The starting design is a nanobody (VHH) against a pentapeptide repeat-containing protein from Clostridium. All structures and binding effects here are computed, not measured, and may be mistaken.

Target sequence: MSGVKEELKYIENAIYNKKVADNVNLVGAEVTFRDFSTLMIDRLNAESANFKASIFDEASFNDCSFENTNFQSCSLKCIHAVDSNFKNTNFKDANLKGGKIFISFGTKACFDDADLSGVQLDDFSLIEASFKNASLINVNVVDSNFQKADFQGANFFNASFNEVDFCGANLIGVNLEGATFKNCNFEEVIIEPERRKILDK

Starting nanobody: EVQLVESGGGLVQPGGSLRLSCAASGGTLSYDGVGWFRQAPGKEREFVAAIIISRGFTAYADSVKGRFTISADNSKNTAYLQMNSLKPEDTAVYYCAKASGPGKEDWGQGTLVTVSS

Residues are numbered sequentially along each chain, without an antibody numbering scheme. The nanobody's CDR2 and nearby framework lie over target loops bearing Phe33, Ala53 and Ile55, while its CDR3 reaches target Arg34 and the helix carrying Leu8 and Glu12. Binder Arg55, Lys65 and Glu105 form salt bridges. Each mutant is built on and compared with the current lead, initially this design.

## Mutant 1: p.Gly35Trp/p.Gly103Asn

Binder Gly35 in CDR1 grazes target Phe33, and Gly103 in CDR3 grazes target Leu8 and Arg34. Replacing both is predicted to be harmful, so the lead stays. No reliable pose emerges. Tryptophan may crowd target Phe33, or CDR3 may need glycine's flexibility; the pair cannot distinguish these.

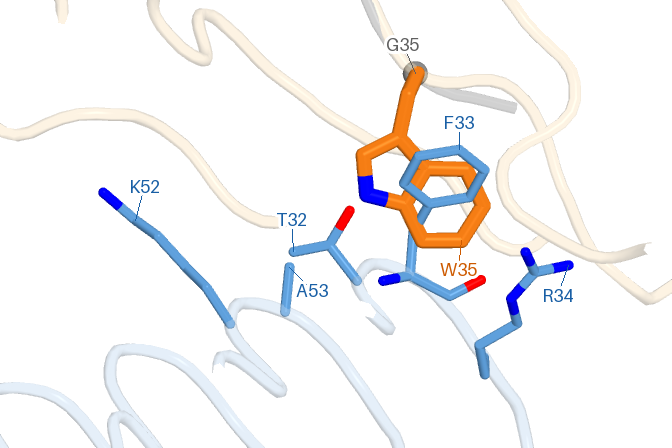
The p.Gly35Trp variant is laid onto the earlier pose near target Phe33 and Arg34, with the old side chain gray, the new one orange and target residues blue. Dashes in these pictures mark polar contacts in a single prediction; the description keeps to bonds found in a majority of the models.

## Mutant 2: p.Ile52Phe

In CDR2, binder Ile52 rests against target Ile55. Phenylalanine here is predicted to improve binding, and the mutant becomes the current lead. The ring keeps that contact and adds target Phe33, Arg34 and Asp35. Its broad, flat face probably covers surface that isoleucine cannot reach.

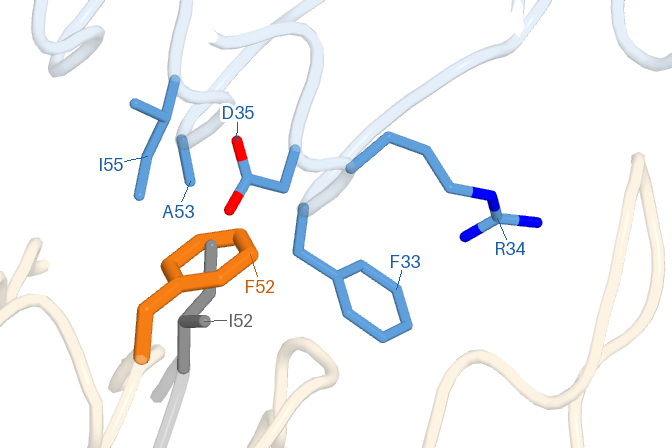
The p.Ile52Phe site is shown with target Phe33, Arg34, Asp35 and Ile55.

## Mutant 3: p.Pro102Trp

Binder Pro102 in CDR3 sits against Leu8, Lys9 and Glu12 of the target helix. The model predicts that tryptophan greatly impairs binding, and it is dropped. The mutant has no dependable pose, but a plausible explanation is that the double ring is too bulky beside the helix.

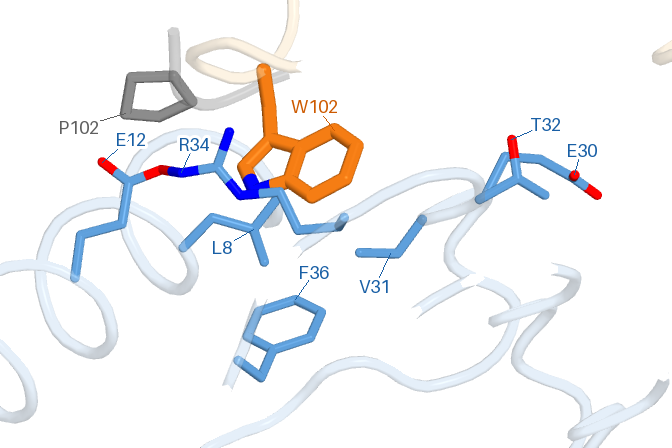
This view shows p.Pro102Trp with target Leu8, Glu12, Arg34 and Phe36.

## Mutant 4: p.Arg55Gln/p.Pro102Arg

Binder Arg55 in CDR2 forms a salt bridge with target Asp35, hydrogen-bonds to Ser37 and leans on Ile55. Binder Pro102 still meets the helix. Together the mutations are predicted to be very harmful, and neither is kept. The binding pose is uncertain. Glutamine cannot make the salt bridge, and arginine brings a long, charged chain near target Lys9, so either could be responsible.

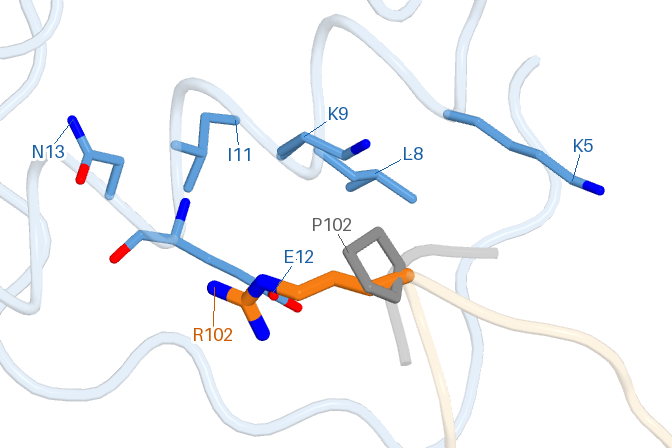
The p.Pro102Arg variant is overlaid on the earlier pose beside target Leu8, Lys9 and Glu12.

## Mutant 5: p.Phe52Leu

Binder Phe52 spans target Phe33, Arg34, Asp35 and Ile55. A large loss of binding is predicted with leucine, so phenylalanine remains. The complex cannot be modelled with confidence. Since isoleucine also fares worse than phenylalanine, this site seems to need the ring's size and shape as well as hydrophobicity.

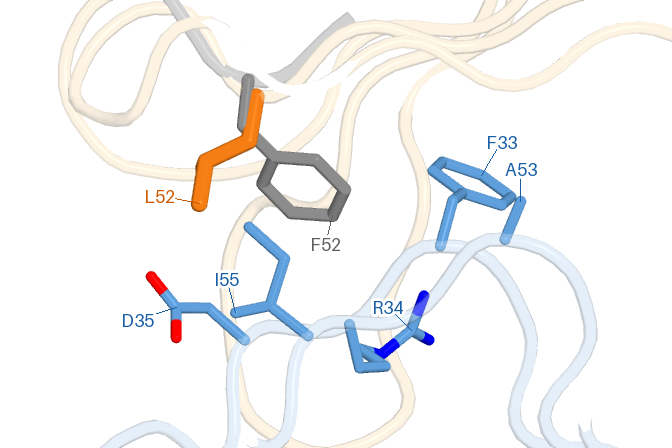
Placed on the earlier pose, p.Phe52Leu appears with target Phe33, Arg34, Asp35 and Ile55.

## Mutant 6: p.Gly103Glu

Binder Gly103 makes only faint contact with target Lys5, Leu8 and Arg34. Glutamate is predicted to impair binding and is not retained. It packs against target Lys9 but also approaches Glu12. Repulsion between the two acids, or lost loop flexibility, may outweigh the added packing.

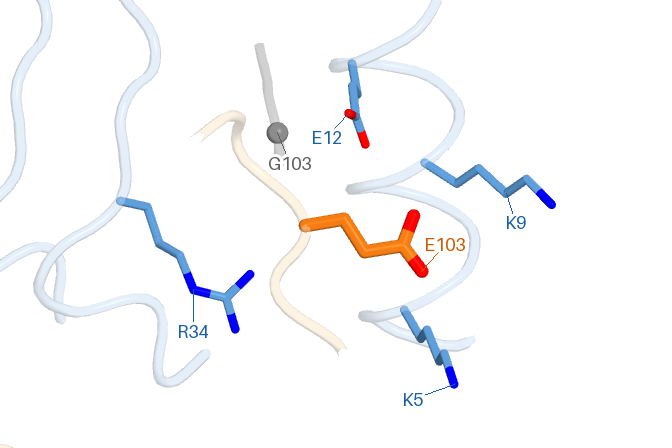
With the old binder laid onto the new pose, p.Gly103Glu is shown near target Lys9 and Glu12.

## Mutant 7: p.Gly33Leu/p.Ser54Gly

Binder Gly33 in CDR1 just brushes target Phe33, and Ser54 in CDR2 has no consistent target contact. The pair is predicted to be helpful, and both enter the current lead. Binder Leu33 packs against target Phe33 and Ile55, while Gly54 stays out of contact. Meanwhile, binder Phe52 loses target Phe33, and binder Arg55 loses target Asp35 and Ile55. The gain could come from leucine's packing or from a more flexible CDR2.

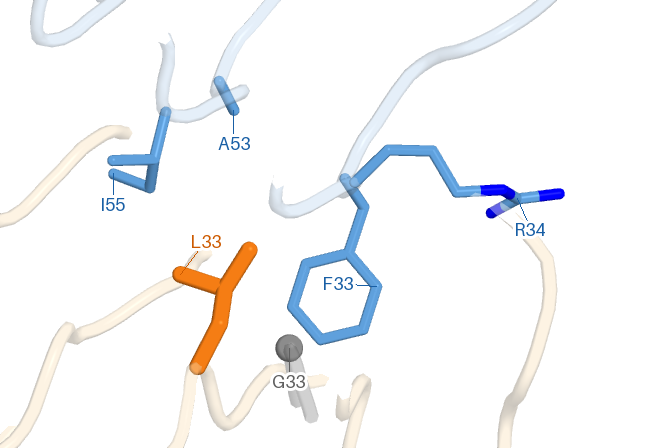
The p.Gly33Leu site is drawn with target Phe33 and Ile55.

## Mutant 8: p.Leu33Val

Binder Leu33 lies against target Phe33 and Ile55. Shortening it to valine is predicted to be harmful, so leucine stays. Valine touches the same residues, but binder Phe57 loses target Ala53, and binder Gly101 loses a backbone hydrogen bond to target Asp35. The branched side chain may shift how the surrounding loops settle.

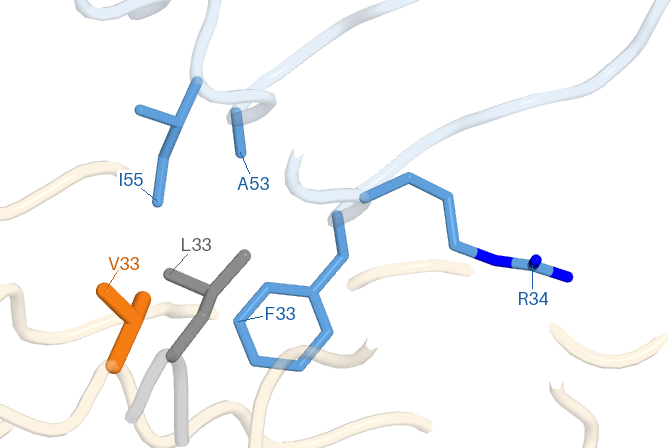
This close-up shows p.Leu33Val beside target Phe33 and Ile55.

## Mutant 9: p.Leu33Asn

Asparagine now replaces binder Leu33 at its contact with target Phe33 and Ile55. Predicted binding is impaired, and the lead is unchanged. Asparagine reaches both residues, but the losses described for valine recur, and binder Asp62 gives up its hydrogen bond to target Gln72. A polar amide probably suits these hydrophobic neighbours poorly.

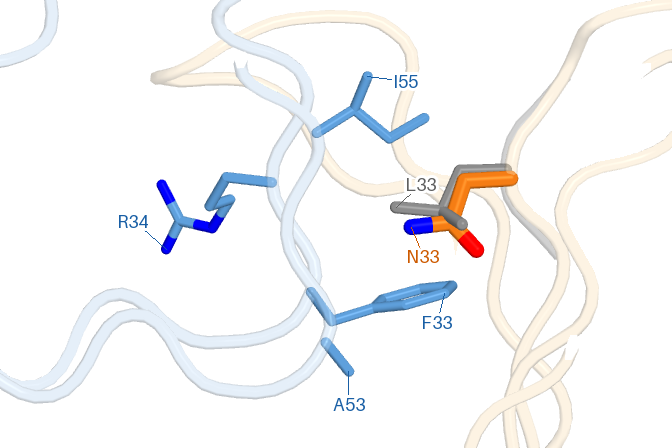
Target Phe33 and Ile55 are shown around p.Leu33Asn.

## Mutant 10: p.Ile53Pro/p.Pro102Leu

Binder Ile53 in CDR2 makes no steady target contact. Binder Pro102 now touches target Ile11, Glu12, Ile15 and Phe36, with a backbone hydrogen bond to Arg34. This combination is predicted to improve binding and becomes the current lead. Binder Leu102 keeps the hydrogen bond and packs against target Leu8, Ile11, Glu12, Arg34 and Phe36. Binder Arg55 regains its salt bridge to target Asp35. Leucine may fit this largely hydrophobic patch well, but Pro53, though out of contact, could contribute by shaping CDR2.

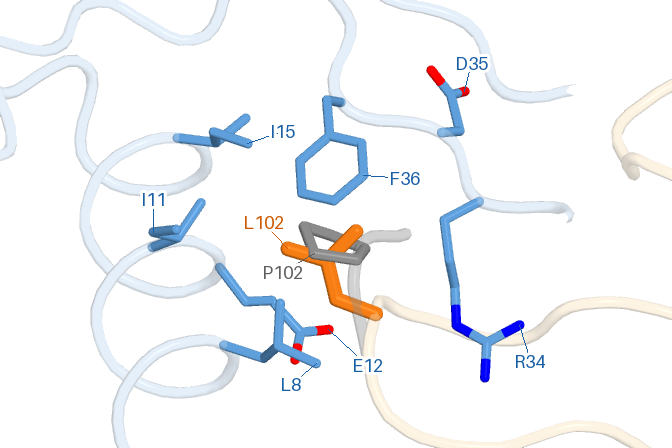
The p.Pro102Leu site is shown among target Leu8, Ile11, Glu12, Arg34 and Phe36.

## Mutant 11: p.Leu33Gly

In the current lead, binder Leu33 contacts target Phe33 and Arg34. Restoring glycine is predicted to be helpful, and this mutant takes over as lead. Glycine scarcely reaches the target, but binder Phe52 recovers its packing on target Phe33, Arg34 and Asp35. Leucine and the ring appear to compete for the same surface. Leucine's earlier success may therefore reflect its partner, Gly54, or the different loops around it then.

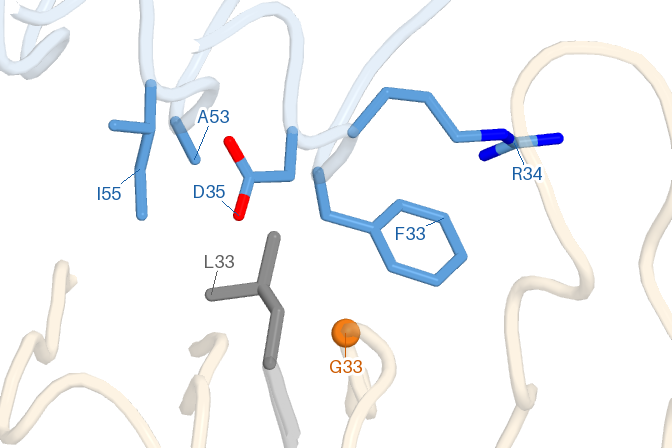
This view shows p.Leu33Gly with target Phe33, Arg34 and Asp35.

## Mutant 12: p.Gly35Ser/p.Ala99Tyr

Binder Gly35 skims target Phe33, while Ala99 in CDR3 packs against target Phe33 and Arg34. Enlarging both is predicted to impair binding severely, and the mutant is set aside. No trustworthy pose results. Crowding around target Phe33 is a likely cause, though neither mutation is tested alone.

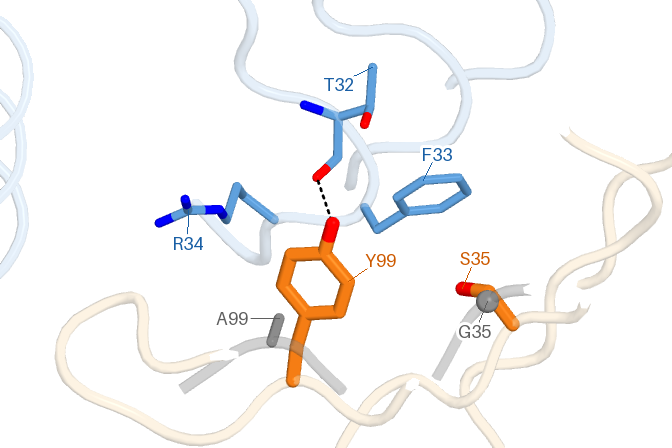
The p.Gly35Ser/p.Ala99Tyr sites are drawn with target Thr32, Phe33 and Arg34.

## Mutant 13: p.Ala50Pro

Binder Ala50 in CDR2 lightly touches target Phe33 and Ala53. Proline is predicted to be very harmful, so alanine is retained. Pro50 packs against target Ala53, while binder Ala59 loses that contact. This small exchange does not explain so large an effect; proline may distort the strand supporting CDR2.

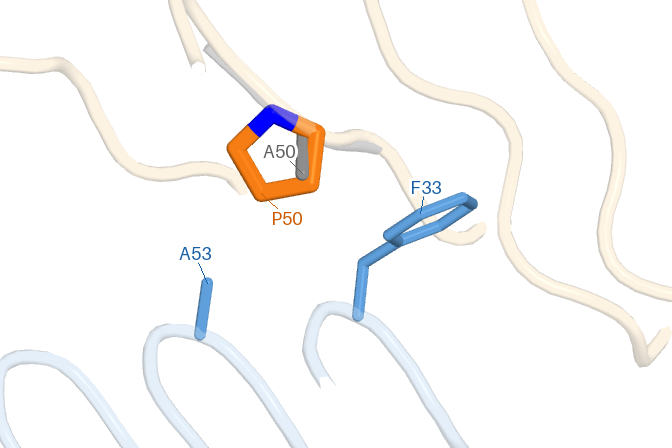
Target Phe33 and Ala53 appear beside p.Ala50Pro.

## Mutant 14: p.Gly35Asn/p.Phe57Asp

Binder Gly35 sits at the edge of target Phe33, and Phe57 in CDR2 covers target Ala53, Ile55 and Ser75. The prediction is a large impairment of binding, and both mutations are discarded. The pose is unresolved. Aspartate would put a charge on a mostly nonpolar surface, and asparagine may crowd target Phe33, but their effects cannot be separated.

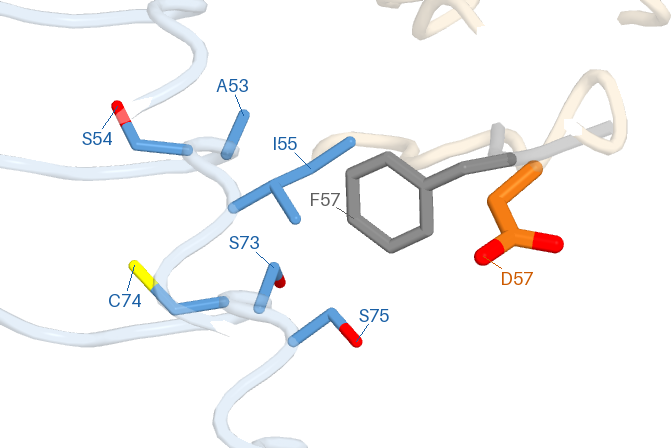
The p.Phe57Asp variant is superimposed on the earlier pose near target Ala53, Ile55 and Ser75.

## Mutant 15: p.Leu29Ile

Binder Leu29 in CDR1 has no lasting contact with the target. Isoleucine is predicted to be harmless, with no clear benefit, so the lead stands. It also stays clear of the target, although binder Ala97 gains contact with target Phe33. A conservative swap outside the interface probably changes little.

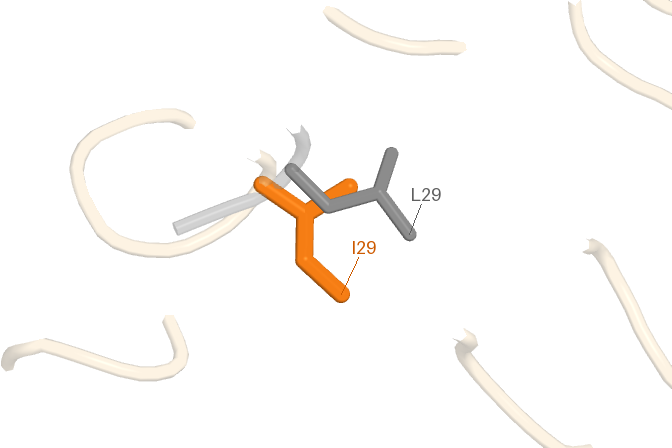
The p.Leu29Ile site has no target residue close enough to draw.

## The final design and the target's preferences

The best design is mutant 11, carrying p.Ile52Phe/p.Ile53Pro/p.Ser54Gly/p.Pro102Leu relative to the start. It is predicted to bind far better than the starting nanobody, with a confidently modelled interface.

Final nanobody: EVQLVESGGGLVQPGGSLRLSCAASGGTLSYDGVGWFRQAPGKEREFVAAIFPGRGFTAYADSVKGRFTISADNSKNTAYLQMNSLKPEDTAVYYCAKASGLGKEDWGQGTLVTVSS

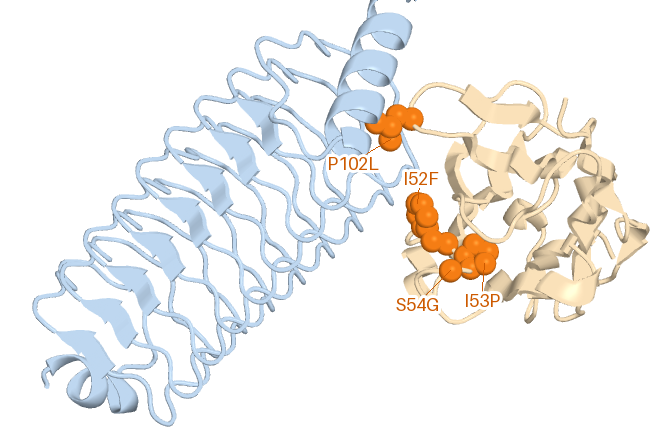
The final complex shows the target in pale blue and the binder in pale orange, with side chains that differ from the start as orange spheres.

The predictions favor aromatic cover over the target loops. Binder Phe52 has the clearest support, spanning target Phe33 to Asp35 and Ile55. Binder Phe37 packs on target Phe33, Phe47 on target Lys52 and Ala53, and Phe57 on target Ala53, Ile55 and Ser75. At binder position 102, a medium-sized hydrophobic side chain appears to suit target Leu8, Ile11 and Phe36, although leucine arrives only alongside Pro53.

The favored design also pairs opposite charges: binder Arg55 with target Asp35 and Asp57, binder Lys65 with target Asp93, and binder Glu105 with target Arg34, which also hydrogen-bonds to the CDR3 backbone.

Small residues are favored around target Phe33, with glycine at binder position 33 and, on evidence from paired mutations only, glycine at 35 and alanine at 99. The predictions argue against an aliphatic residue at binder position 52, proline at 50, tryptophan at 102 and an acid at 103 beside target Glu12.